The target, a PAS domain-containing protein from Kiloniella: MEQYADLDNLSPPVLGVYKYWLTLPKCAGLPLKSSLDPVDIPTEHLPHVFLVQLEENPFAALIRLQGTYINHSIGEYFTNKYIDESTFGESATAILAGYEEAAQKRVAYVSHEEVYGISGQIMLVEAIHLPMVDEEGNVNYFLGALSRISGATNHDHEFRGRRWDVKAVSNIA

The starting minibinder, 64 residues long: MTPEELFEYLKSQKDFKLFFEIGFRDEDFEYSDVEEYILRQYDKFTPEQRKEFIRLVWDALENQ

Modelled complex:
């Protein structure tokens, strides 16, 4: 059982966004959200990018933006929507717990998830979740990238990702 | 056409706000006439104009 991501096996958009994140100036050991400039992300990876803003008391996660690759791949347009039952259904609790734990532990992680379509189609995706901090060093965002690895595609625009089952989580050292 | 003029056109398209958040290319998808128009204008930009357009879109989405 592997606890750390194997960088040689990351999909190109995931690896590319991870490498960009590593180049950013830091506060308290993590990249500053204020230093994020989308023009510095390789253009071919921009459609794969998502940005999550965290809230406290109660803990919540708002999908600030979601790239067009993701929109088209899963058939769901979650920009400016919270991660909750209306977006991720019964999976929302587990997804939120992952972000809350990663924010508390101040770690980046890669997830592999099965996304289930309305007709029972299954798509396997890889996503990276990269914490970012404010000027006080508090984790307030996650920069991410998502890529389809295998399984169903949204070729006929009938795929609607209704359930997200986390299959694996790997820390990034 | 300038990046700002294209961005104002994009903002005027109700559905495109959701589709044109970042990066416009997925060869496996069929784009609408409006999406094709935006992509054609974007392809005519210099590298610096493309950067300006990307930043305009990103900032607008973050500052909703």

The site centred on a nonpolar patch formed by the target's Leu36, Pro38, Val39, Leu46, Val49 and Leu65. Around it, the target offered charges at Lys33 and Asp37, accessible backbone from Arg64 to Thr68, and the rings of Tyr69, His72 and Tyr77. The binder met this surface mainly with its third helix and a long loop.

All structures and changes in binding were computed, and none was checked by measurement. Each mutant was made from, and compared with, the best design so far, called the parent. Below, residues belong to the binder unless assigned to the target.

The first mutant carried I22V and D26N, and with these edits present, the binder's hold was predicted to tighten. In the loop, Ile22 had grazed the target's Pro47 and Thr68, whereas the smaller valine grazed only the proline. Asn26 shed a negative charge but, like the aspartate, only brushed the target's Tyr69. Such faint contacts did not explain the gain. This mutant became the parent.

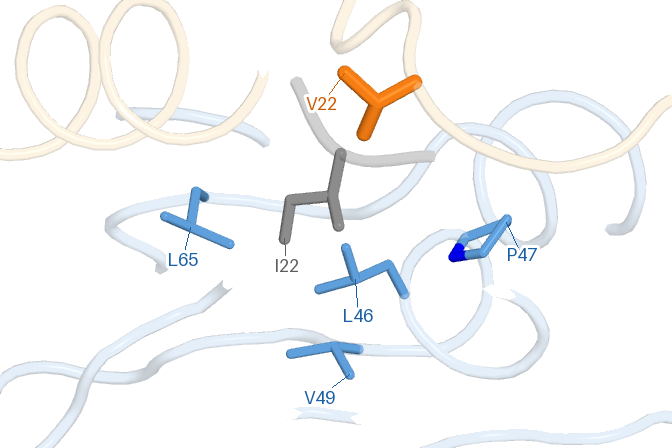
I22V beside the target's Leu46, Pro47, Val49 and Leu65, with the old side chain gray, the new one orange and target residues blue. Only one of the repeated predictions is pictured each time, with dashes for its possible hydrogen bonds; the text follows the consensus of the predictions, so the two can differ.

Bearing F20L and I54T, the binder was expected to bind less strongly. Loop position 20 exchanged contact with the target's Gly67 for a backbone hydrogen bond to its Thr68. In the third helix, Ile54 had rested against the target's Pro38, Val39 and Leu46, and threonine no longer reached the valine. A smaller, polar side chain probably suited this greasy surface poorly, although either edit could have been responsible. Both were dropped.

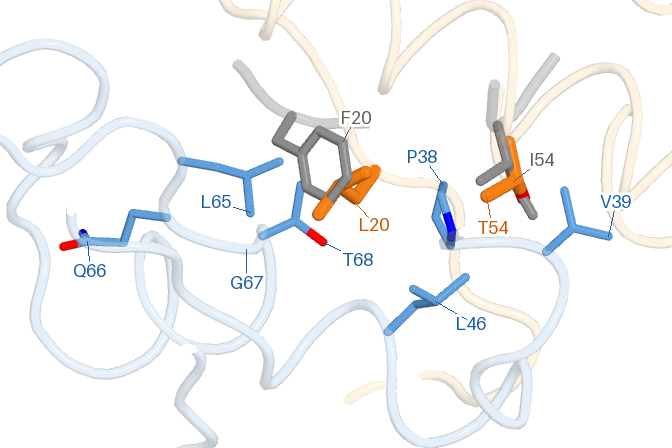
F20L and I54T with the target's Pro38, Val39, Leu46, Gly67 and Thr68.

Modelling F19S alone suggested better binding. Phe19 had leaned on the target's Tyr77, while serine lay loosely beside the target's Gln66, Thr68 and Asn71. Giving up an aromatic contact often carries a cost, but a small hydroxyl-bearing residue may have fitted these polar neighbours better. The edit was carried forward.

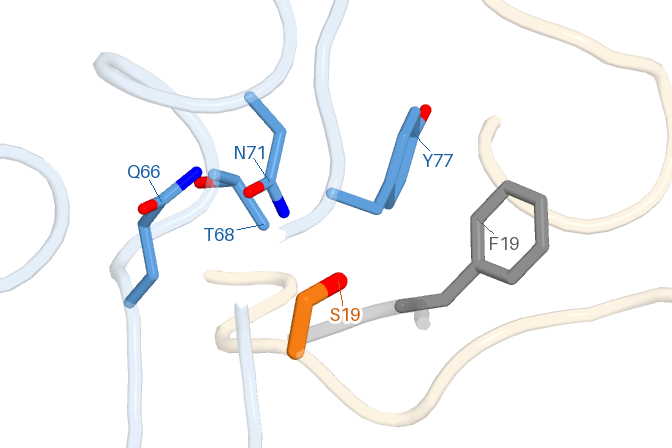
F19S among the target's Gln66, Thr68, Asn71 and Tyr77.

With E21Q, Y31T and Q64R, predicted binding went down. Gln21 preserved the contact with the target's Thr68, but Thr31 could not replace the tyrosine ring against the target's His72. At the binder's C terminus, the new arginine kept a backbone hydrogen bond to the target's own Arg64 and lost contact with its Asn80. Either loss could have mattered, and the parent was retained.

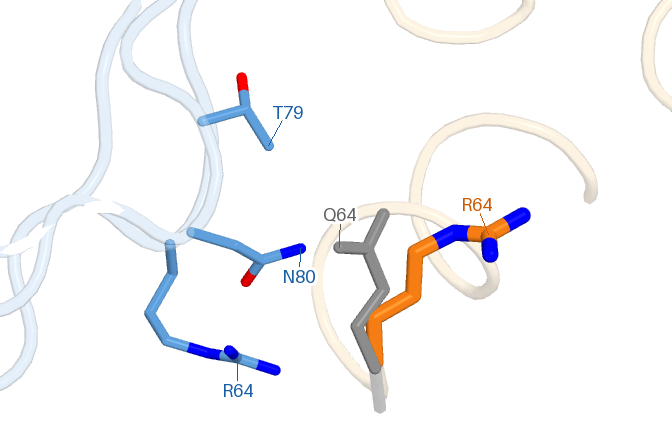
The binder's Q64R near the target's Arg64, Thr79 and Asn80.

The combination of L18H, E27Q, F29Y and E30F greatly weakened computed affinity. In the parent, Phe29 had nestled against the target's Tyr69, His72 and Ser73, and Glu30 had made a backbone hydrogen bond to its His157. Leu18 and Glu27 had offered little or no contact. The mutant could not be placed reliably on the target, so the cause remained uncertain, and it was set aside.

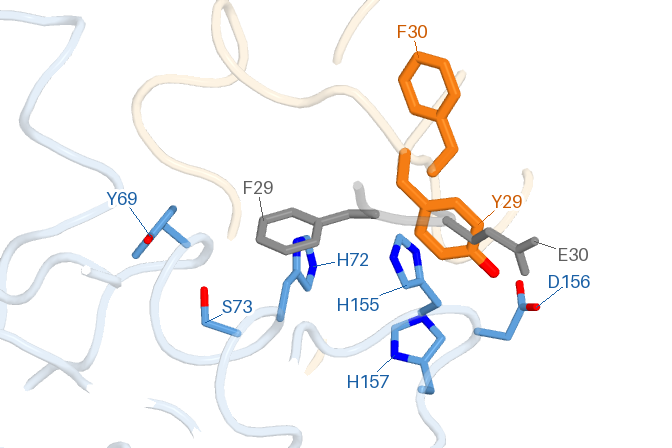
F29Y and E30F with the target's Tyr69, His72, Ser73 and His157.

Provided D15G, F20M, E21N and Y42F were present together, the modelled hold tightened. Met20 kept the phenylalanine's contact with the target's Leu46 and the backbone bond to its Thr68, though not the contact with its Leu65. In the second helix, Phe42 settled against the target's Thr43, which tyrosine had only skimmed. Asn21 still touched the target's Thr68, and position 15 stayed off the interface. Ser19 also gained a hydrogen bond to the backbone of the target's Gln66. Flexible methionine may have helped the loop seat itself, but no edit was isolated. All four entered the parent.

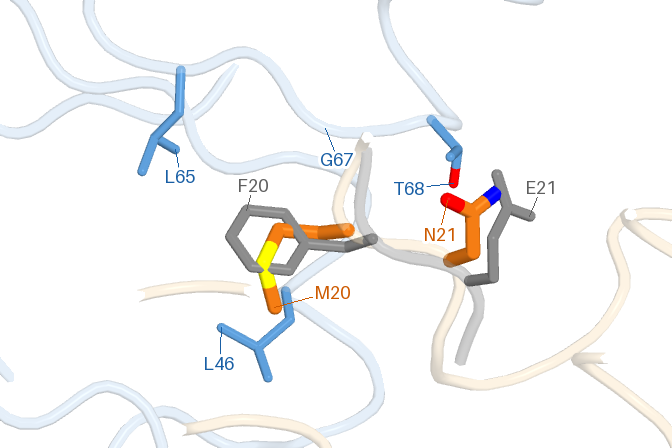
F20M and E21N beside the target's Leu46, Leu65, Gly67 and Thr68.

Carrying F29V, Y31Q, E35Y and E62M, the binder was predicted to bind far less strongly. Val29 reached the target's His72 but no longer its Tyr69 or Ser73. That histidine also lost the ring of Tyr31 and a hydrogen bond from Glu35. Met62 found additional packing but, being uncharged, gave up the salt bridge to the target's Lys33. Stripping partners from both regions plausibly explained the large decline. The parent stood.

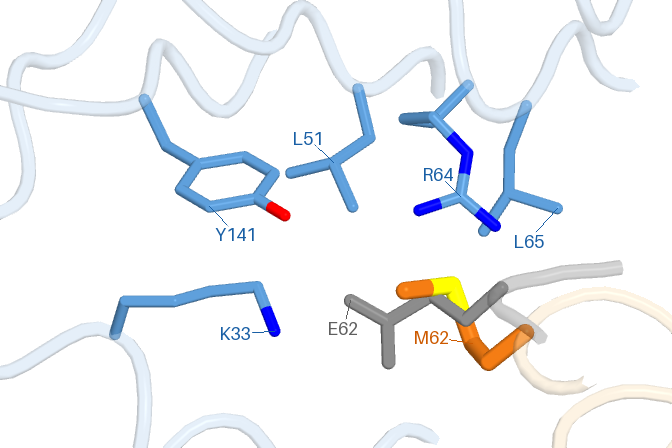
E62M among the target's Lys33, Leu51, Arg64 and Leu65.

Calculations on E30D suggested essentially unchanged binding. Glu30 had made only glancing contact with the target's His72, His155 and His157. The shorter aspartate sat near the like charge of the target's Asp156, apparently at little cost, perhaps because both lay in adaptable loops. The parent was left as it was.

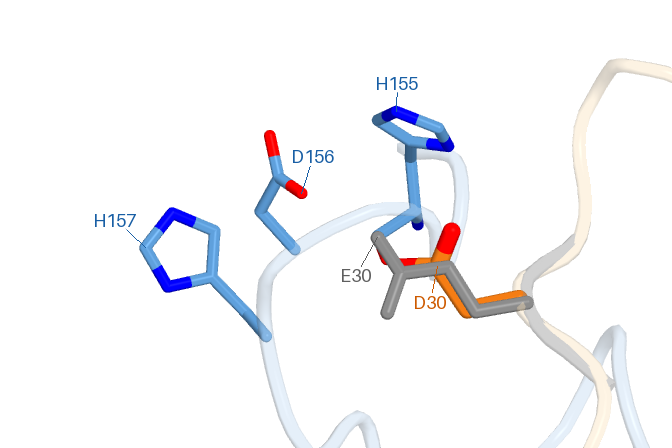
E30D near the target's His155, Asp156 and His157.

Under M20D and E30N, expected binding fell sharply. Asp20 lost both methionine's packing against the target's Leu46 and the backbone bond to its Thr68. Nearby, Ser19 lost hydrogen bonds to the target's Gln66 and Asn71, and Val22 also came away from the leucine. New bonds from Asn30 to the target's His155 and His157 did not compensate. A carboxylate is costly to bury against hydrocarbon, so Asp20 was the likelier cause. Neither edit was kept.

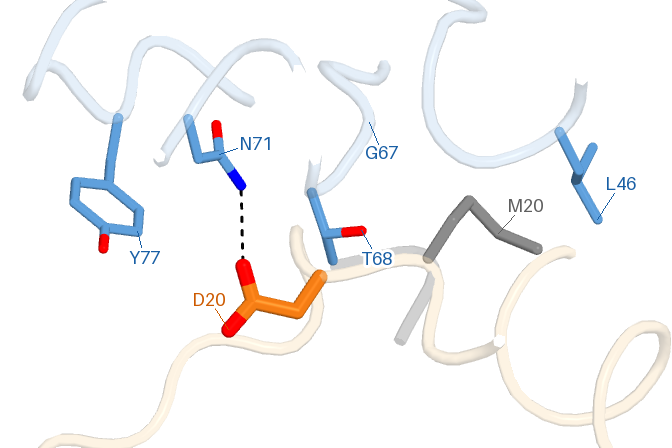
M20D with the target's Leu46, Thr68, Asn71 and Tyr77.

The single edit W58F weakened predicted affinity. From the third helix, Trp58 had spanned the target's Leu36, Pro38, Val49 and Leu65. Phenylalanine fell short of the valine while retaining the others. Since both side chains are aromatic and largely nonpolar, the patch seemed to need the greater reach of the indole. Tryptophan stayed.

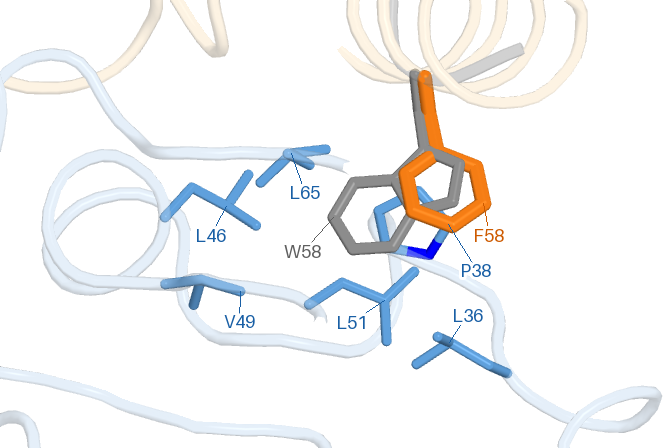
W58F against the target's Leu36, Pro38, Val49 and Leu65.

Once F24P, D28E and E30D were in place, the computed hold tightened. Pro24 lay against the target's Glu44 as phenylalanine had, Glu28 stayed at the fringe, and Asp30 made a backbone hydrogen bond to the target's His157. Because E30D alone had been about neutral, the gain probably required at least one of the other edits. Proline may have steadied the loop by restricting its backbone, although the contacts did not establish this. The mutant became the parent.

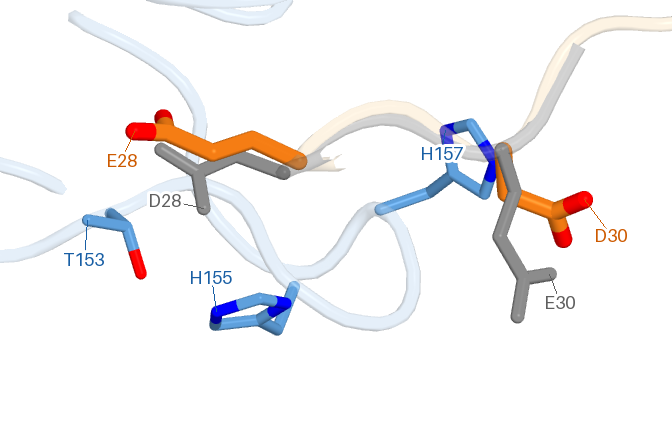
E30D and D28E beside the target's Thr153, His155 and His157.

Bearing M20A, F29H and E35Q, the binder bound much less strongly in the prediction. His29 retained the contacts with the target's Tyr69 and His72 and added a hydrogen bond to its Ser73, while Gln35 still bonded to the target's His72. Ala20, however, no longer reached the target's Leu46, and Leu18 and Ser19 lost bonds to its Tyr77 and Thr68, respectively. This again hinted that a substantial nonpolar residue at position 20 anchored the loop. The edits were discarded.

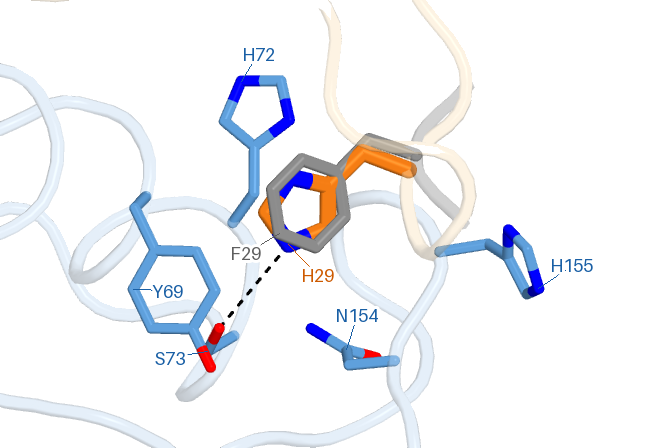
F29H among the target's Tyr69, His72 and Ser73.

Modelling K17V, E28D, F42Y and I54F suggested far poorer binding. Phe54 touched the target's Thr43 and Leu46 but left its Pro38 and Val39, as though the ring could not fit where isoleucine had. Val17 lost lysine's contact with the target's Tyr77, Tyr42 scarcely met its Thr43, and position 28 remained peripheral. Hydrogen bonds from Leu18 and Ser19 also disappeared, so the damage may have been shared. The parent was kept.

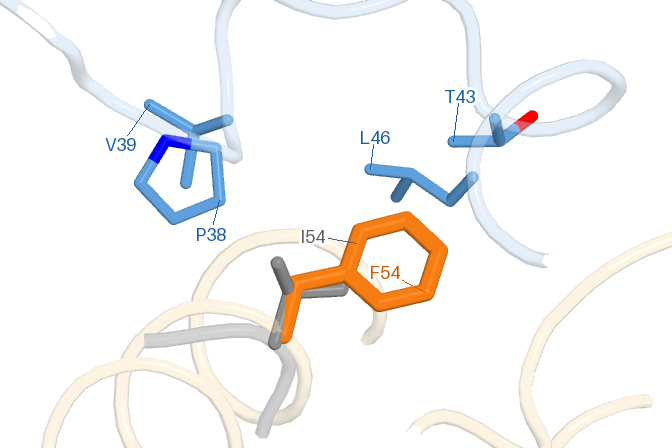
I54F with the target's Pro38, Val39, Thr43 and Leu46.

With L61V and E62D, computed binding dropped steeply. Both edits shortened side chains at the end of the third helix. Val61 still met the target's Leu65 and added contact with its Arg64. Asp62, in contrast, lost glutamate's salt bridge to the target's Lys33 and its packing against the target's Leu51. This was the most visible loss, though the edits were not separated. Neither went forward.

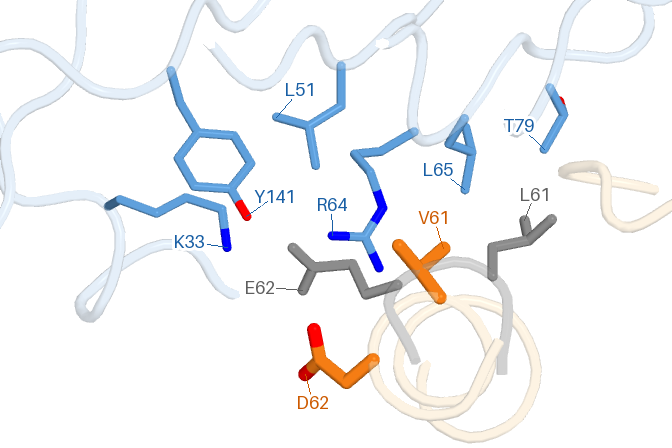
E62D and L61V near the target's Lys33, Leu51, Arg64 and Leu65.

Together, M20Q, R55L and L61I greatly reduced expected affinity. Glutamine, similar to methionine in length but polar, kept the backbone bond to the target's Thr68 yet left its Leu46. Leu55 lay against the target's Pro38 and Val39 but could not reproduce arginine's salt bridge to its Asp37. Ile61 still touched the target's Leu65. The lost nonpolar contact and the lost charge pair were both plausible causes, and the parent remained.

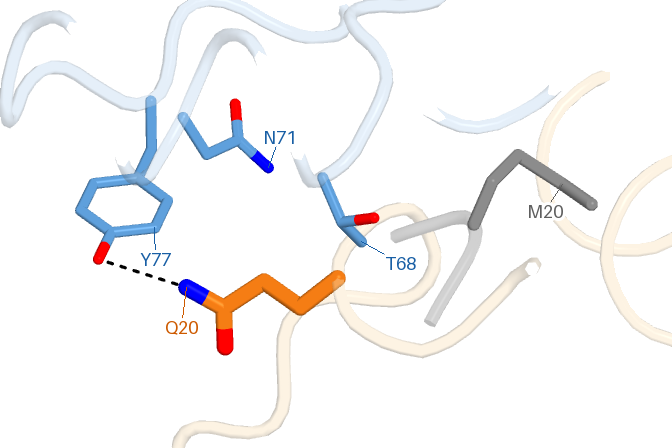
M20Q with the target's Thr68, Asn71 and Tyr77, the old binder laid onto the new pose.

When F29W, E35K, F42Y and K51H were present, the hold was predicted to loosen greatly. In the parent, Phe29 and Glu35 had converged on the target's His72, while Phe42 and Lys51 had rested on its Thr43 and Val39. A bulkier ring and a reversed charge might have disturbed the histidine's surroundings, but no trustworthy arrangement of the complex emerged to test that idea. The mutant was rejected.

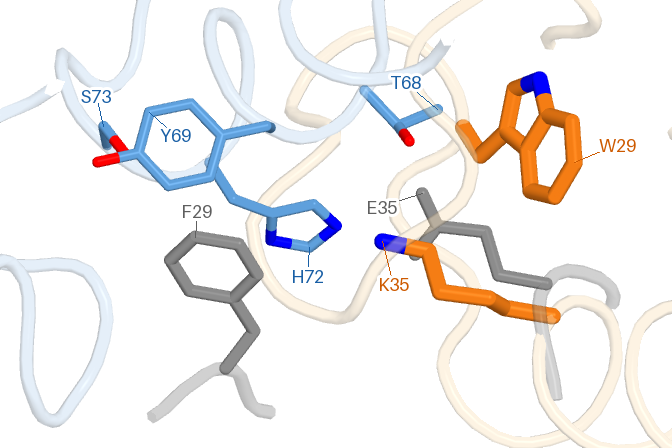
F29W and E35K beside the target's Tyr69, His72 and Ser73, the mutant laid onto the parent's pose.

Carrying K17A, L61F and E62D, the binder was expected to bind less strongly. Phe61 kept contact with the target's Leu65 and reached its Thr79. Here Asp62 preserved the salt bridge to the target's Lys33, so the shorter acid did not inevitably break it. Ala17, however, lost contact with the target's Tyr77, and Leu18 and Ser19 again lost hydrogen bonds. As with K17V, removing the long lysine may have loosened this stretch of loop. The parent was unchanged.

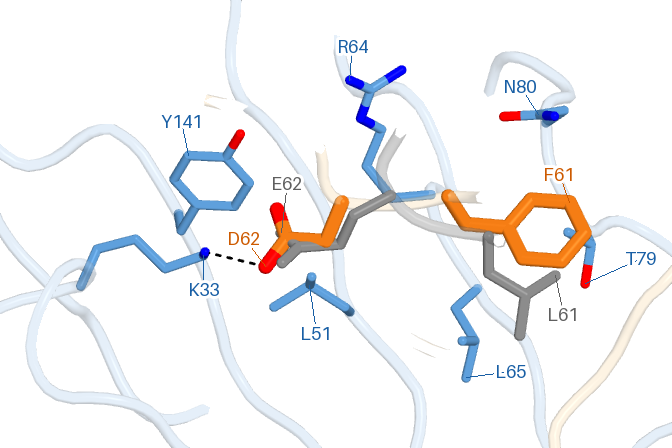
E62D and L61F among the target's Lys33, Leu51, Leu65 and Thr79.

The best design overall therefore combined D15G, F19S, F20M, E21N, I22V, F24P, D26N, D28E, E30D and Y42F. It was predicted to bind far better than the starting binder, and its interface was modelled with confidence.

Its sequence: MTPEELFEYLKSQKGFKLSMNVGPRNEEFDYSDVEEYILRQFDKFTPEQRKEFIRLVWDALENQ

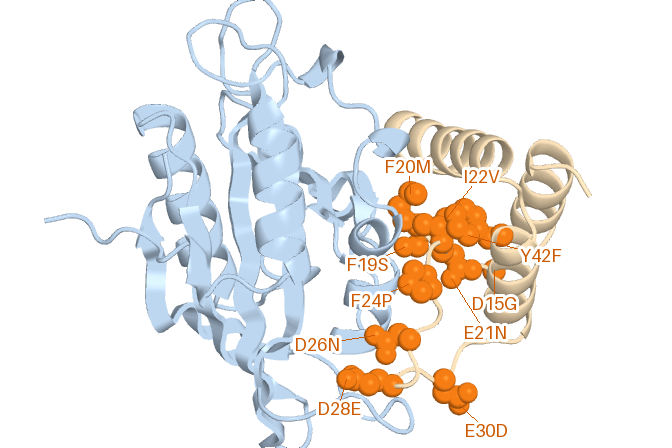
The whole final complex, with the target pale blue, the binder pale orange and side chains that differ from the start as orange spheres.

Against this target, the predictions favored a helix with closely fitted nonpolar side chains: a large indole at Trp58, a branched aliphatic group at Ile54, and Leu61 beside them. Long charged residues flanked this core, with Arg55 paired to the target's Asp37 and Glu62 to its Lys33. In the loop, they favored a small polar Ser19 able to hydrogen-bond to the target's backbone, a flexible nonpolar Met20 joining Val22 on the target's Leu46, and a long Lys17 against its Tyr77. The rings of Phe29 and Tyr31 and a hydrogen bond from Glu35 engaged the target's His72, while Phe42 covered its Thr43.

The predictions disfavored shrinking Trp58, placing a small, polar or charged residue at position 20, making position 54 polar or aromatic, shortening Lys17 and removing either salt bridge. Every mutant that replaced Phe29 also fared far worse. Of these preferences, only those at positions 19 and 58 rested on single edits, and the rest were inferred from edits made in combination.